# Designing a minibinder against a RelE/ParE-family toxin: working through a basic, patchy surface

The target is a type II toxin-antitoxin system toxin of the RelE/ParE family. The chemical problem is its mixed surface: lysines and arginines sit close to greasy leucines and isoleucines, with a few acidic and aromatic side chains among them. A binder has to answer the positive charge and still bury enough hydrophobic surface, without crowding either.

Every statement about binding below comes from computed structures and predictions; nothing was measured.

Target sequence: MIEIYFSQKAARQIKKLNKEAQKQIKKWKEEMQSLESPNQKGKALKGNLKGLWRYRINDYRLICLNDDKKLTILCLEVGHRKEIYKP

Starting minibinder, 94 residues: SAARRAALAREYEPAMRPVLRSILARVGASISPETEQRGLNALVSFSLRKYGREVRRVFRSGLSPAEKLRRYEEILHESVRGIARLDDELDEQQ

Modelled complex:
């Protein structure tokens, strides 16, 4: 089963979200935990960003480190798409 | 100039590696050395491109090691946010 971790920063960001958003992230986590590999969903970033993975949950974005050997996802940041555009 | 950017990355990687390891330790997560290195490469490269002056300022400061670590962590999270912004912009072009 894939182990999914949220950094302390990401966990604080999630706690500030409304209940529906938290439910959507929890549903995403449950769906990912049932997969054989963390890399079956989401998008591998390219170029100079190679090594990072991105997931989209409605208007939210997750940037992660995915380890296919340890079956582990570390979510470094969770943000609303409108807020990630802010300076 | 590619050689200079590579030299700068090597200079600042030791500062960023402890930040990533601290993040992992706080939540009890474990990843392979290969995944750690790939993530570190991307984070260091982006941080230097977008926040190089801030990284250098912290590196050369008289701040305590603990304060430097906190400042590097702040820069890391800003870099991750910038990466998400860039990725979202590229998808909108499609």
């Amino acid at each position: 089963m894939i182990e999914i971790y949220f950094s302390q920063k990401a966990a604080r960001q999630i706690k500030k979200l409304n209940k529906e958003a938290q439910k959507q992230i929890k549903k995403w986590k449950e769906e990912m935990q049932s997969l054989e590999s963390p890399n079956q969903k989401g998008k591998a970033l390219k170029g100079n960003l190679k090594g990072l993975w991105r997931y989209r949950i409605n208007d939210y974005r997750l940037i992660c480190l995915n380890d296919d050997k340890k079956l582990t996802i570390l979510c470094l940041e969770v943000g609303h798409r409108k807020e990630i555009y802010k300076p | 100039s590619a050689a200079r950017r590579a030299a700068l990355a090597r200079e600042y990687e030791p500062a960023m590696r402890p930040v990533l390891r601290s993040i992992l330790a706080r939540v009890g997560a474990s990843i392979s050395p290969e995944t750690e290195q790939r993530g570190l490469n991307a984070l260091v490269s982006f941080s230097l491109r977008k926040y190089g002056r801030e990284v250098r300022r912290v590196f050369r400061s008289g701040l305590s090691p603990a304060e430097k670590l906190r400042r590097y962590e702040e820069i890391l999270h800003e870099s991750v946010r910038g990466i998400a912004r860039l990725d979202d912009e590229l998808d909108e072009q499609q």

Each variant was compared with the parent, meaning the best design up to that point.

## 1. R85Y and E89L

From what the model says, R85Y plus E89L likely had no real effect on binding, so the parent stayed as it was. Both positions are in the binder's helix 3. R85 had packed on the target's I84 and Y85 and hydrogen-bonded to the backbone of I84 and K86; Y85 packed on the target's Y85 and P87 instead. E89 had packed on the target's Y85, and L89 held nothing steadily. Aromatic packing may have made up for the lost hydrogen bonds.

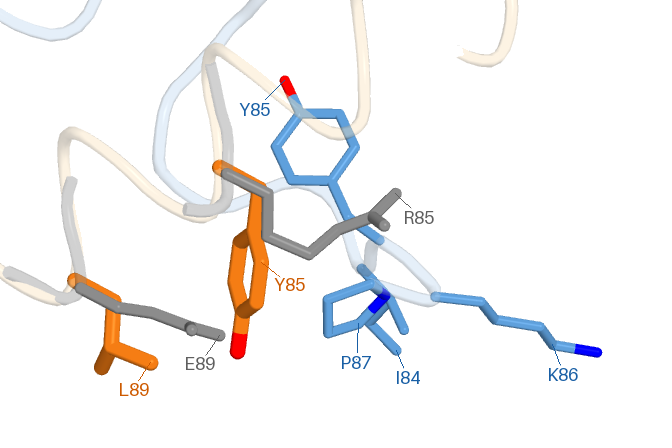
R85Y and E89L near the target's I84, Y85, K86 and P87, with old side chains in gray, new ones in orange and target residues in blue. In every panel, a dashed line is a polar contact in that particular model; the text counts only contacts that most of the models share.

## 2. I23N, V27M, T35Y and R81P

I23N, V27M, T35Y and R81P on the target: a probable impairment, and a large one. The parent was kept. In helix 1, I23 had packed on the target's S7 and V27 on Y5 and S7. T35, in helix 2, had hydrogen-bonded to and packed on D67, while R81, in helix 3, had paired with E77. The model could not place the variant reliably, so no new contacts can be read. Proline tends to disrupt helices, which makes R81P a plausible contributor, but four mutations came together.

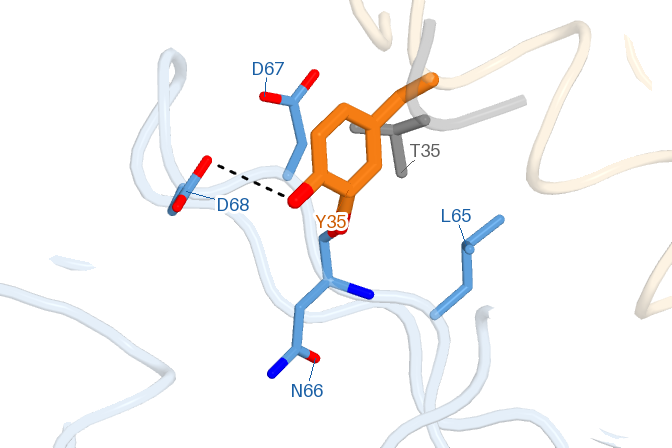
T35Y near the target's L65, N66, D67 and D68.

## 3. L24A, P33E, S79T and V80A

The predicted verdict on L24A, P33E, S79T and V80A is improved binding, and all four became part of the parent. The contacts don't explain why. In helix 1, L24 had packed on the target's L74, and A24 only grazed it. In helix 3, V80 had packed on I63, L76 and E77, and A80 kept only E77. Neither E33 (helix 2) nor T79 (helix 3) touched the target steadily, before or after. Elsewhere, the binder's L43 picked up L52 and I83 picked up I63. The gain belongs to the set, not to any one member.

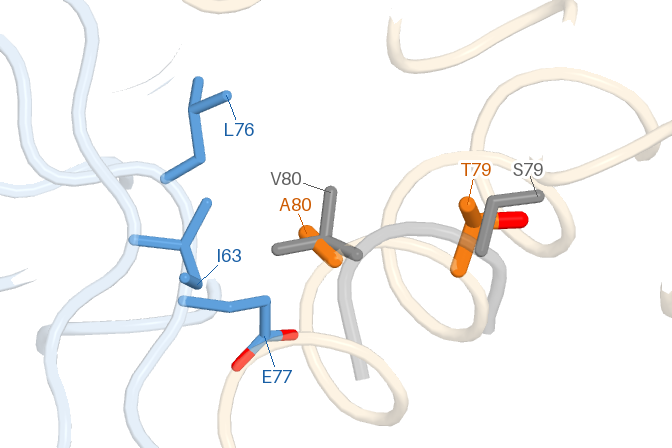
V80A and S79T near the target's I63, L76 and E77.

## 4. P18L and Y51F

Here P18L and Y51F are examined together. Predicted binding was enhanced by the pair, and both were carried forward. Neither P18 in helix 1 nor Y51 in helix 2 had a steady target contact, and neither did its replacement. The changes showed up elsewhere: I23 packed on the target's S7, A80 on I63, and D87 paired with K43. Any benefit was therefore probably indirect. Leucine suits a helix better than proline does, though the two mutations were not separated.

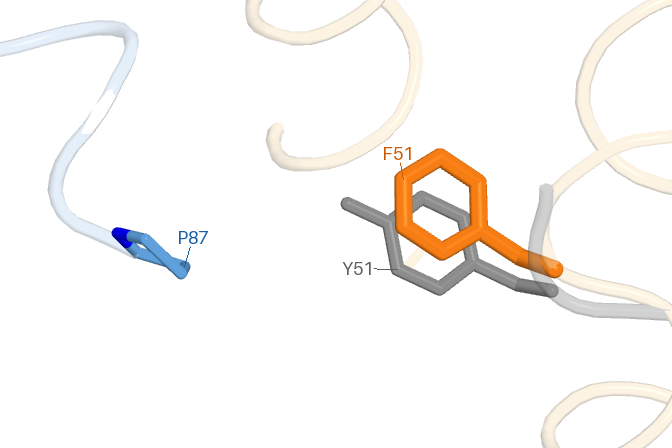
Y51F near the target's P87.

## 5. A29L, I31Y, T35Y and A80Q

From what the model says, A29L, I31Y, T35Y and A80Q together likely diminished binding severely, and none was kept. In the loop after helix 1, A29 had packed on the target's Y5 and I31 on T72 and L74. T35 had held D67 by a hydrogen bond and packing, and A80 had sat against I63 and E77. With no trustworthy placement, the replacements' contacts are unknown. All four side chains grew, so crowding is a reasonable suspicion.

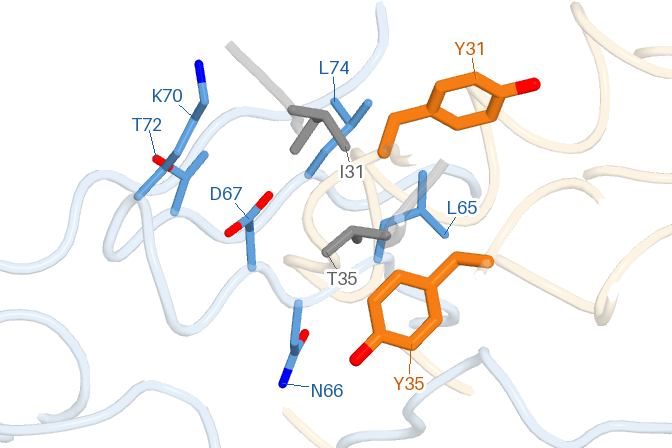
T35Y and I31Y, laid onto the parent's pose, near the target's L65, N66, D67, K70, T72 and L74.

## 6. I31V, R38I, I83T and D88Y

I31V, R38I, I83T and D88Y on the target: a probable impairment, so the parent stood. V31 had only loose contacts where I31 had packed on T72 and L74. In helix 2, R38 had hovered near K50 and G51, and I38 packed on G51. In helix 3, T83 still packed on L49 as I83 had. D88 had formed a salt bridge with the target's R61 and a hydrogen bond to Y85; Y88 packed on R61, R81 and I84 instead. The contacts do not single out a culprit.

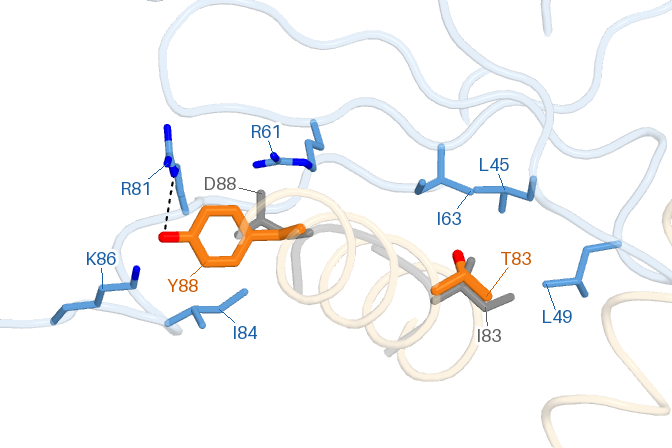
D88Y and I83T near the target's L45, L49, R61, I63, R81, I84 and K86.

## 7. R26S, E34D, E89Q and E92K

The predicted verdict on R26S, E34D, E89Q and E92K is unchanged binding, and the parent was retained. R26, in helix 1, had hydrogen-bonded to and packed on the target's Q8; S26 kept only the packing. E34, in helix 2, lost its salt bridge with K69 on becoming aspartate, which is one carbon shorter. In helix 3, E89 and Q89 both made only light contact. E92 had paired with the target's R81, and K92 put like charge there, yet the binder's D88 took up that arginine. That new pairing may have helped offset the losses.

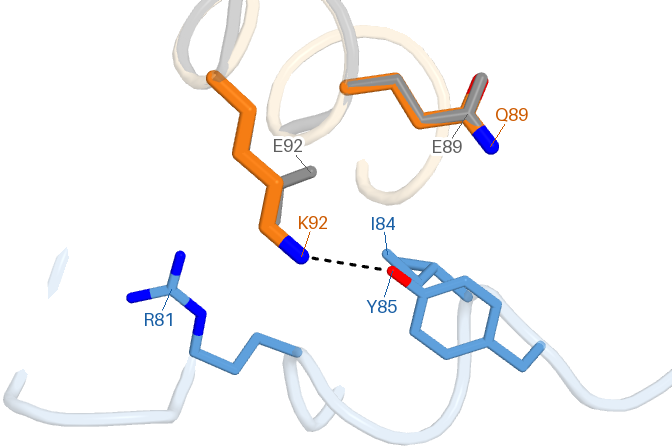
E92K and E89Q near the target's R81, I84 and Y85.

## 8. R26K, I31T, G39L and E89Q

Here R26K, I31T, G39L and E89Q are examined. Predicted binding was diminished by the set, and the parent did not change. K26 still packed on the target's Q8 but lost the hydrogen bond. T31 gave up I31's packing on T72 and L74, and Q89 held nothing steadily. In helix 2, G39 had lain lightly against G51, L52 and L65, while L39 packed on L52 and L65. Even so, L20, I23 and A42 each lost a target contact. The added bulk at position 39 may have shifted its neighbors.

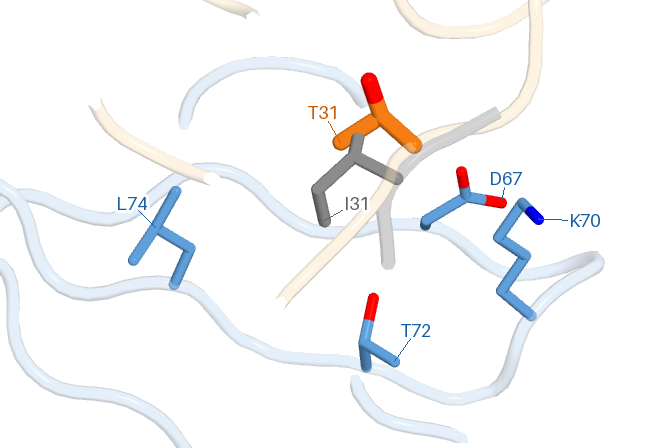
I31T near the target's D67, K70, T72 and L74.

## 9. R26K, I31M, G39A and D87I

From what the model says, R26K, I31M, G39A and D87I likely had no net effect on binding, and the parent carried on. K26 again kept its packing on Q8 without the hydrogen bond. M31 packed on the target's L65, D67 and T72, and A39 packed on L65. D87, in helix 3, had formed salt bridges with K43 and R54 while packing on L45. I87 gave up both charge pairs but packed on K43 and L45, so hydrophobic contact may have compensated.

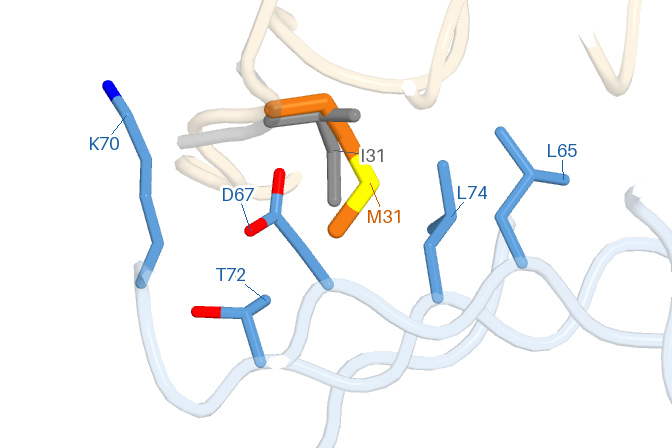
I31M near the target's L65, D67, K70, T72 and L74.

## 10. L20M, H77V, A80W and R85L

L20M, H77V, A80W and R85L on the target: a probable impairment, and a large one. The parent was unchanged. In helix 1, M20 kept L65 but lost L76. In helix 3, V77 still packed on K9 but lost H77's hydrogen bond to the backbone of L76, and L85 lost R85's packing on I84 and Y85. A80 had packed on I63 and E77; W80 packed on L76 and E77, and the binder's A84 also lost I63. Tryptophan's bulk may have forced this region apart, but the mutations were not isolated.

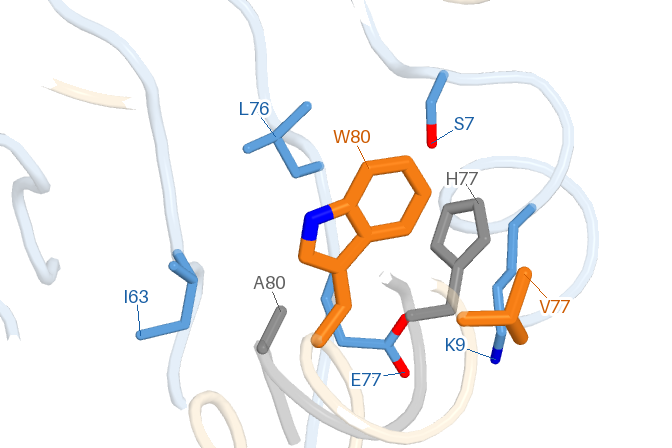
A80W and H77V near the target's S7, K9, I63, L76 and E77.

## 11. G28P, S32M, A84P and E89D

The predicted verdict on G28P, S32M, A84P and E89D is sharply reduced binding, so none was adopted. In the loop, G28 had brushed the target's Y5, and S32 had hydrogen-bonded to D67 through both its backbone and its side chain. In helix 3, A84 had packed on I63 and E89 had lightly touched Y85. No dependable pose came back. A84P put a proline inside a helix, a likely source of trouble, though S32M also removed a polar side chain facing D67.

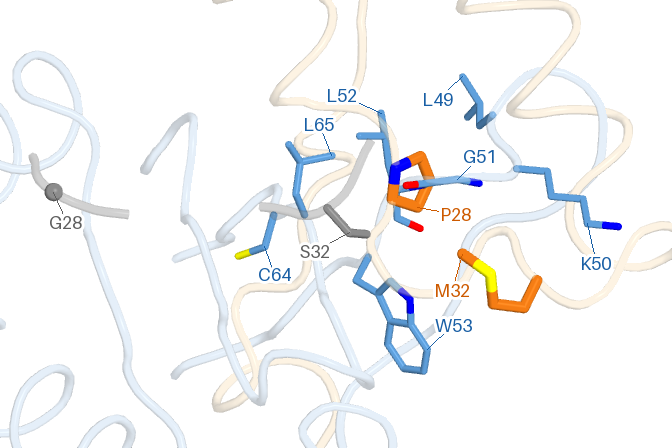
S32M and G28P, laid onto the parent's pose, near the target's L49, K50, G51, L52, W53, C64 and L65.

## 12. S30Q, T35K, G39M and F46V

Here S30Q, T35K, G39M and F46V are examined. Predicted binding was greatly diminished by them, and the parent held its place. Q30, in the loop, lost S30's hydrogen bond to the target's K70. K35 still packed on D67 and gained a salt bridge with D68, but the hydrogen bond to D67 was gone. M39 packed on L52 and L65. In helix 2, F46 had packed on L49, and V46 had no steady contact, probably because valine is much smaller. L20 also came away from L65 and L76.

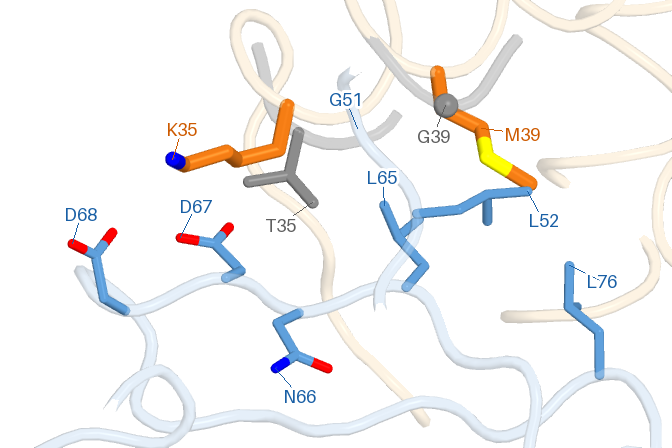
T35K and G39M near the target's G51, L52, L65, N66, D67, D68 and L76.

## 13. R26H and D88Y

From what the model says, R26H with D88Y likely had no effect on binding, and the parent remained. H26 packed on the target's Q8 as R26 had, without the hydrogen bond. D88 gave up its salt bridge with R61 and its hydrogen bond to Y85; Y88 packed on R61, H80 and R81. An aromatic ring can pack well against arginine, which may be why losing the acid cost so little.

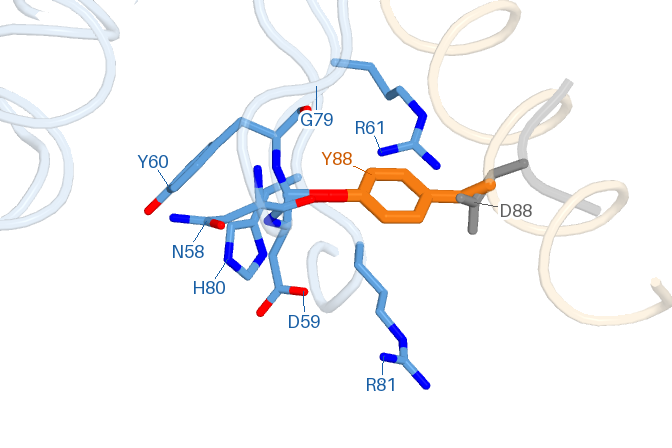
D88Y near the target's N58, D59, Y60, R61, G79, H80 and R81.

## 14. T35R and E92I

T35R and E92I on the target: a probable impairment, again a large one, and the parent was kept. T35 had both packed on and hydrogen-bonded to the target's D67, and E92, in helix 3, had paired with R81. The variant had no reliable pose. Arginine might seem a good match for an aspartate, but it is far larger than threonine, and size may have outweighed charge. E92I clouds that reading.

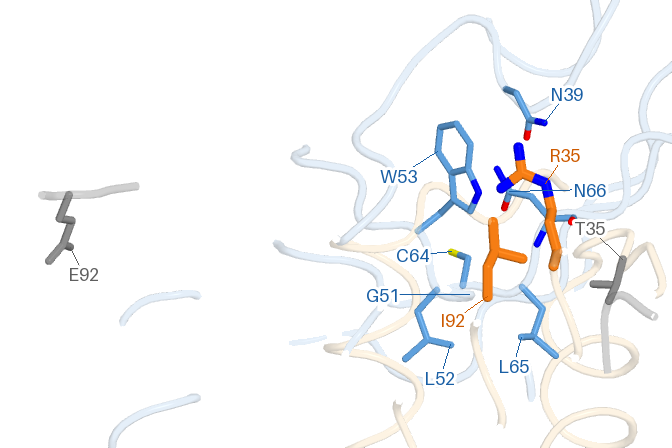
T35R and E92I, laid onto the parent's pose, near the target's N39, G51, L52, W53, C64, L65 and N66.

## 15. A29Y, I31K, E89L and E92Q

The predicted verdict on A29Y, I31K, E89L and E92Q is much reduced binding, and the parent stayed put. A29 had packed on the target's Y5, I31 on T72 and L74, E89 lightly on Y85, and E92 had paired with R81. The replacements could not be placed with confidence. A large tyrosine where alanine had fitted may have been too much, but I31K also put a charge where a greasy side chain had been.

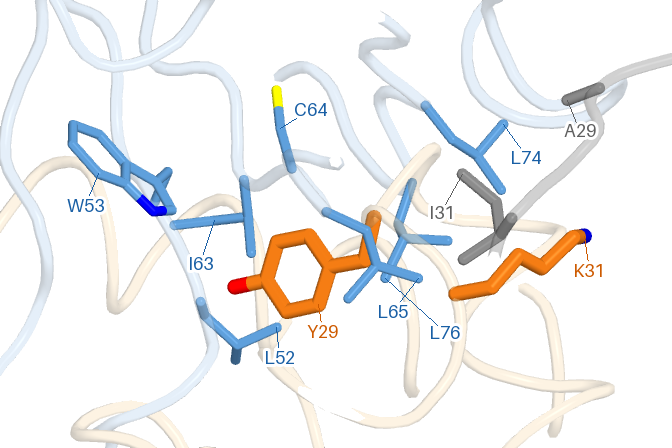
I31K and A29Y, laid onto the parent's pose, near the target's L52, W53, I63, C64, L65, L74 and L76.

## 16. I31T, E34Q, R81Y and A84I

Here I31T, E34Q, R81Y and A84I are examined. Predicted binding was essentially unaffected, and the parent did not move. T31 touched the loop region only lightly, and Q34 lost the salt bridge with K69. Y81 lost R81's salt bridge with the target's E77 but packed on E77 and G79. A84 had packed on I63 alone; I84 reached R61, I63, E77 and V78. That wider packing may have balanced the lost charge pairs.

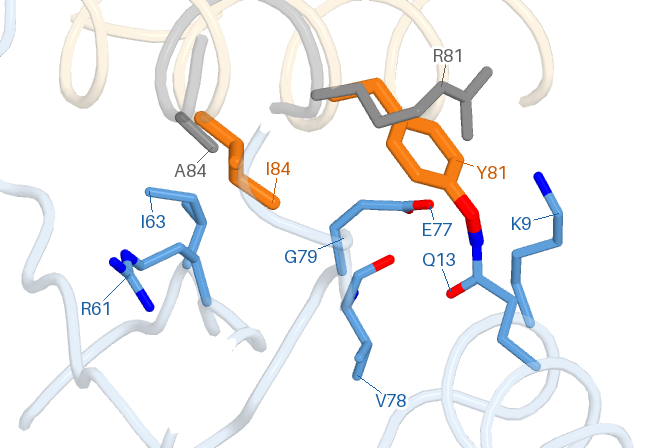
R81Y and A84I near the target's K9, Q13, R61, I63, E77, V78 and G79.

## 17. E34L, H77I, D87S and D88R

From what the model says, E34L, H77I, D87S and D88R likely diminished binding badly, and the parent was retained. E34 had paired with K69, H77 had packed on K9 and bonded to the backbone of L76, D87 had paired with K43 and R54, and D88 with R61. No credible pose emerged. D88R would set positive charge against a positive patch, so repulsion is a fair inference, shared with three other changes.

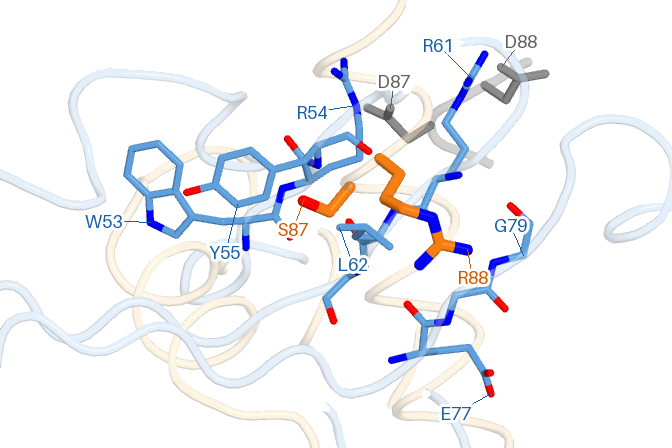
D88R and D87S, laid onto the parent's pose, near the target's W53, R54, Y55, R61, L62, I63, E77, V78 and G79.

## 18. V27Y and L43F

V27Y and L43F on the target: a probable impairment, and a large one. The parent survived. Y27 still packed on the target's Y5 and S7, and F43, in helix 2, kept L52 and added L76. Around them, though, L20 lost L65, R26 lost its hydrogen bond to Q8, and S30's hydrogen bond to K70 gave way to packing. The larger rings may have disturbed their neighbors, but the contacts alone don't account for so large a drop.

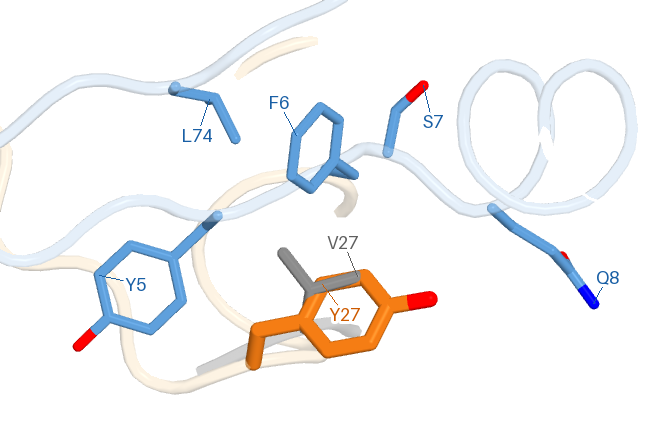
V27Y near the target's Y5, F6, S7, Q8 and L74.

## 19. A29Q and E34I

The predicted verdict on A29Q and E34I is strongly reduced binding, so neither was taken up. A29 had packed on the target's Y5, and E34 had paired with K69. The model offered no firm placement. E34D and E34Q had lost the same salt bridge in variants predicted to bind about as well as the parent, so that loss alone is an unlikely explanation. The bulk of Q29 or the greasy I34 may matter more.

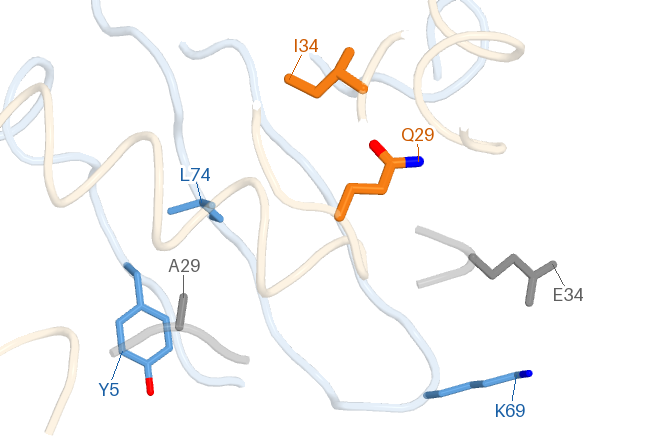
E34I and A29Q, laid onto the parent's pose, near the target's Y5, K69 and L74.

## The best design, and what this target wants

The best design was the parent left by P18L and Y51F, which also carries L24A, P33E, S79T and V80A. It is predicted to bind far better than the start.

Final sequence: SAARRAALAREYEPAMRLVLRSIAARVGASISEETEQRGLNALVSFSLRKFGREVRRVFRSGLSPAEKLRRYEEILHETARGIARLDDELDEQQ

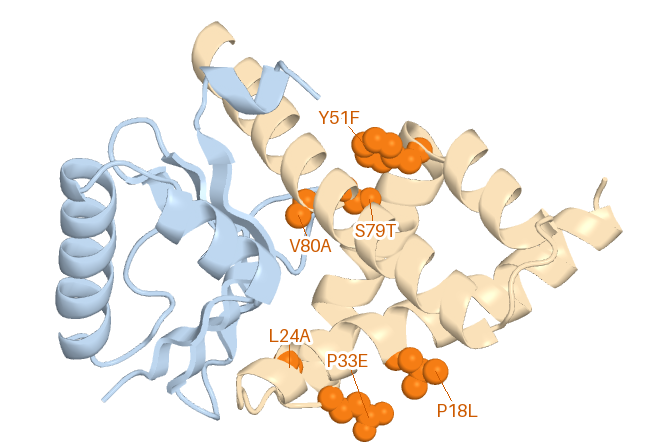
The whole final complex, with the target in pale blue, the binder in pale orange and the side chains that differ from the start as orange spheres.

The predictions favor a binder that meets the basic patch with acids on helix 3. D87, D88 and D91 pair with the target's K43, R54, R56 and R61. D91 was never changed. D87I and D88Y each appeared in a variant that held level, so packing can sometimes stand in for charge, whereas D88R came with a collapse.

Greasy side chains do the rest: L20, I23 and V27 on helix 1, L43 and F46 on helix 2, and I83 on helix 3. They cover S7, L49, L52, L65 and L76, and F46 probably needs its size to reach L49.

Some places seem to want small residues. Every larger replacement tried at A29 (L, Y, Q) and T35 (Y, K, R) came with a large predicted loss, as did A80Q and A80W. G39A was tolerated, while G39L and G39M sat in weaker variants. T35 and S32 also offer hydrogen bonds to D67, a good reason to keep them small and polar. None of these was tested alone, so treat them as strong suspicions.

R26, E34 and E89 look more forgiving, at least toward polar replacements. I31 tolerated methionine, and threonine in one of two settings. The predictions advise against proline within helix 3, and against assuming that a new contact, or even a new salt bridge, means a better binder.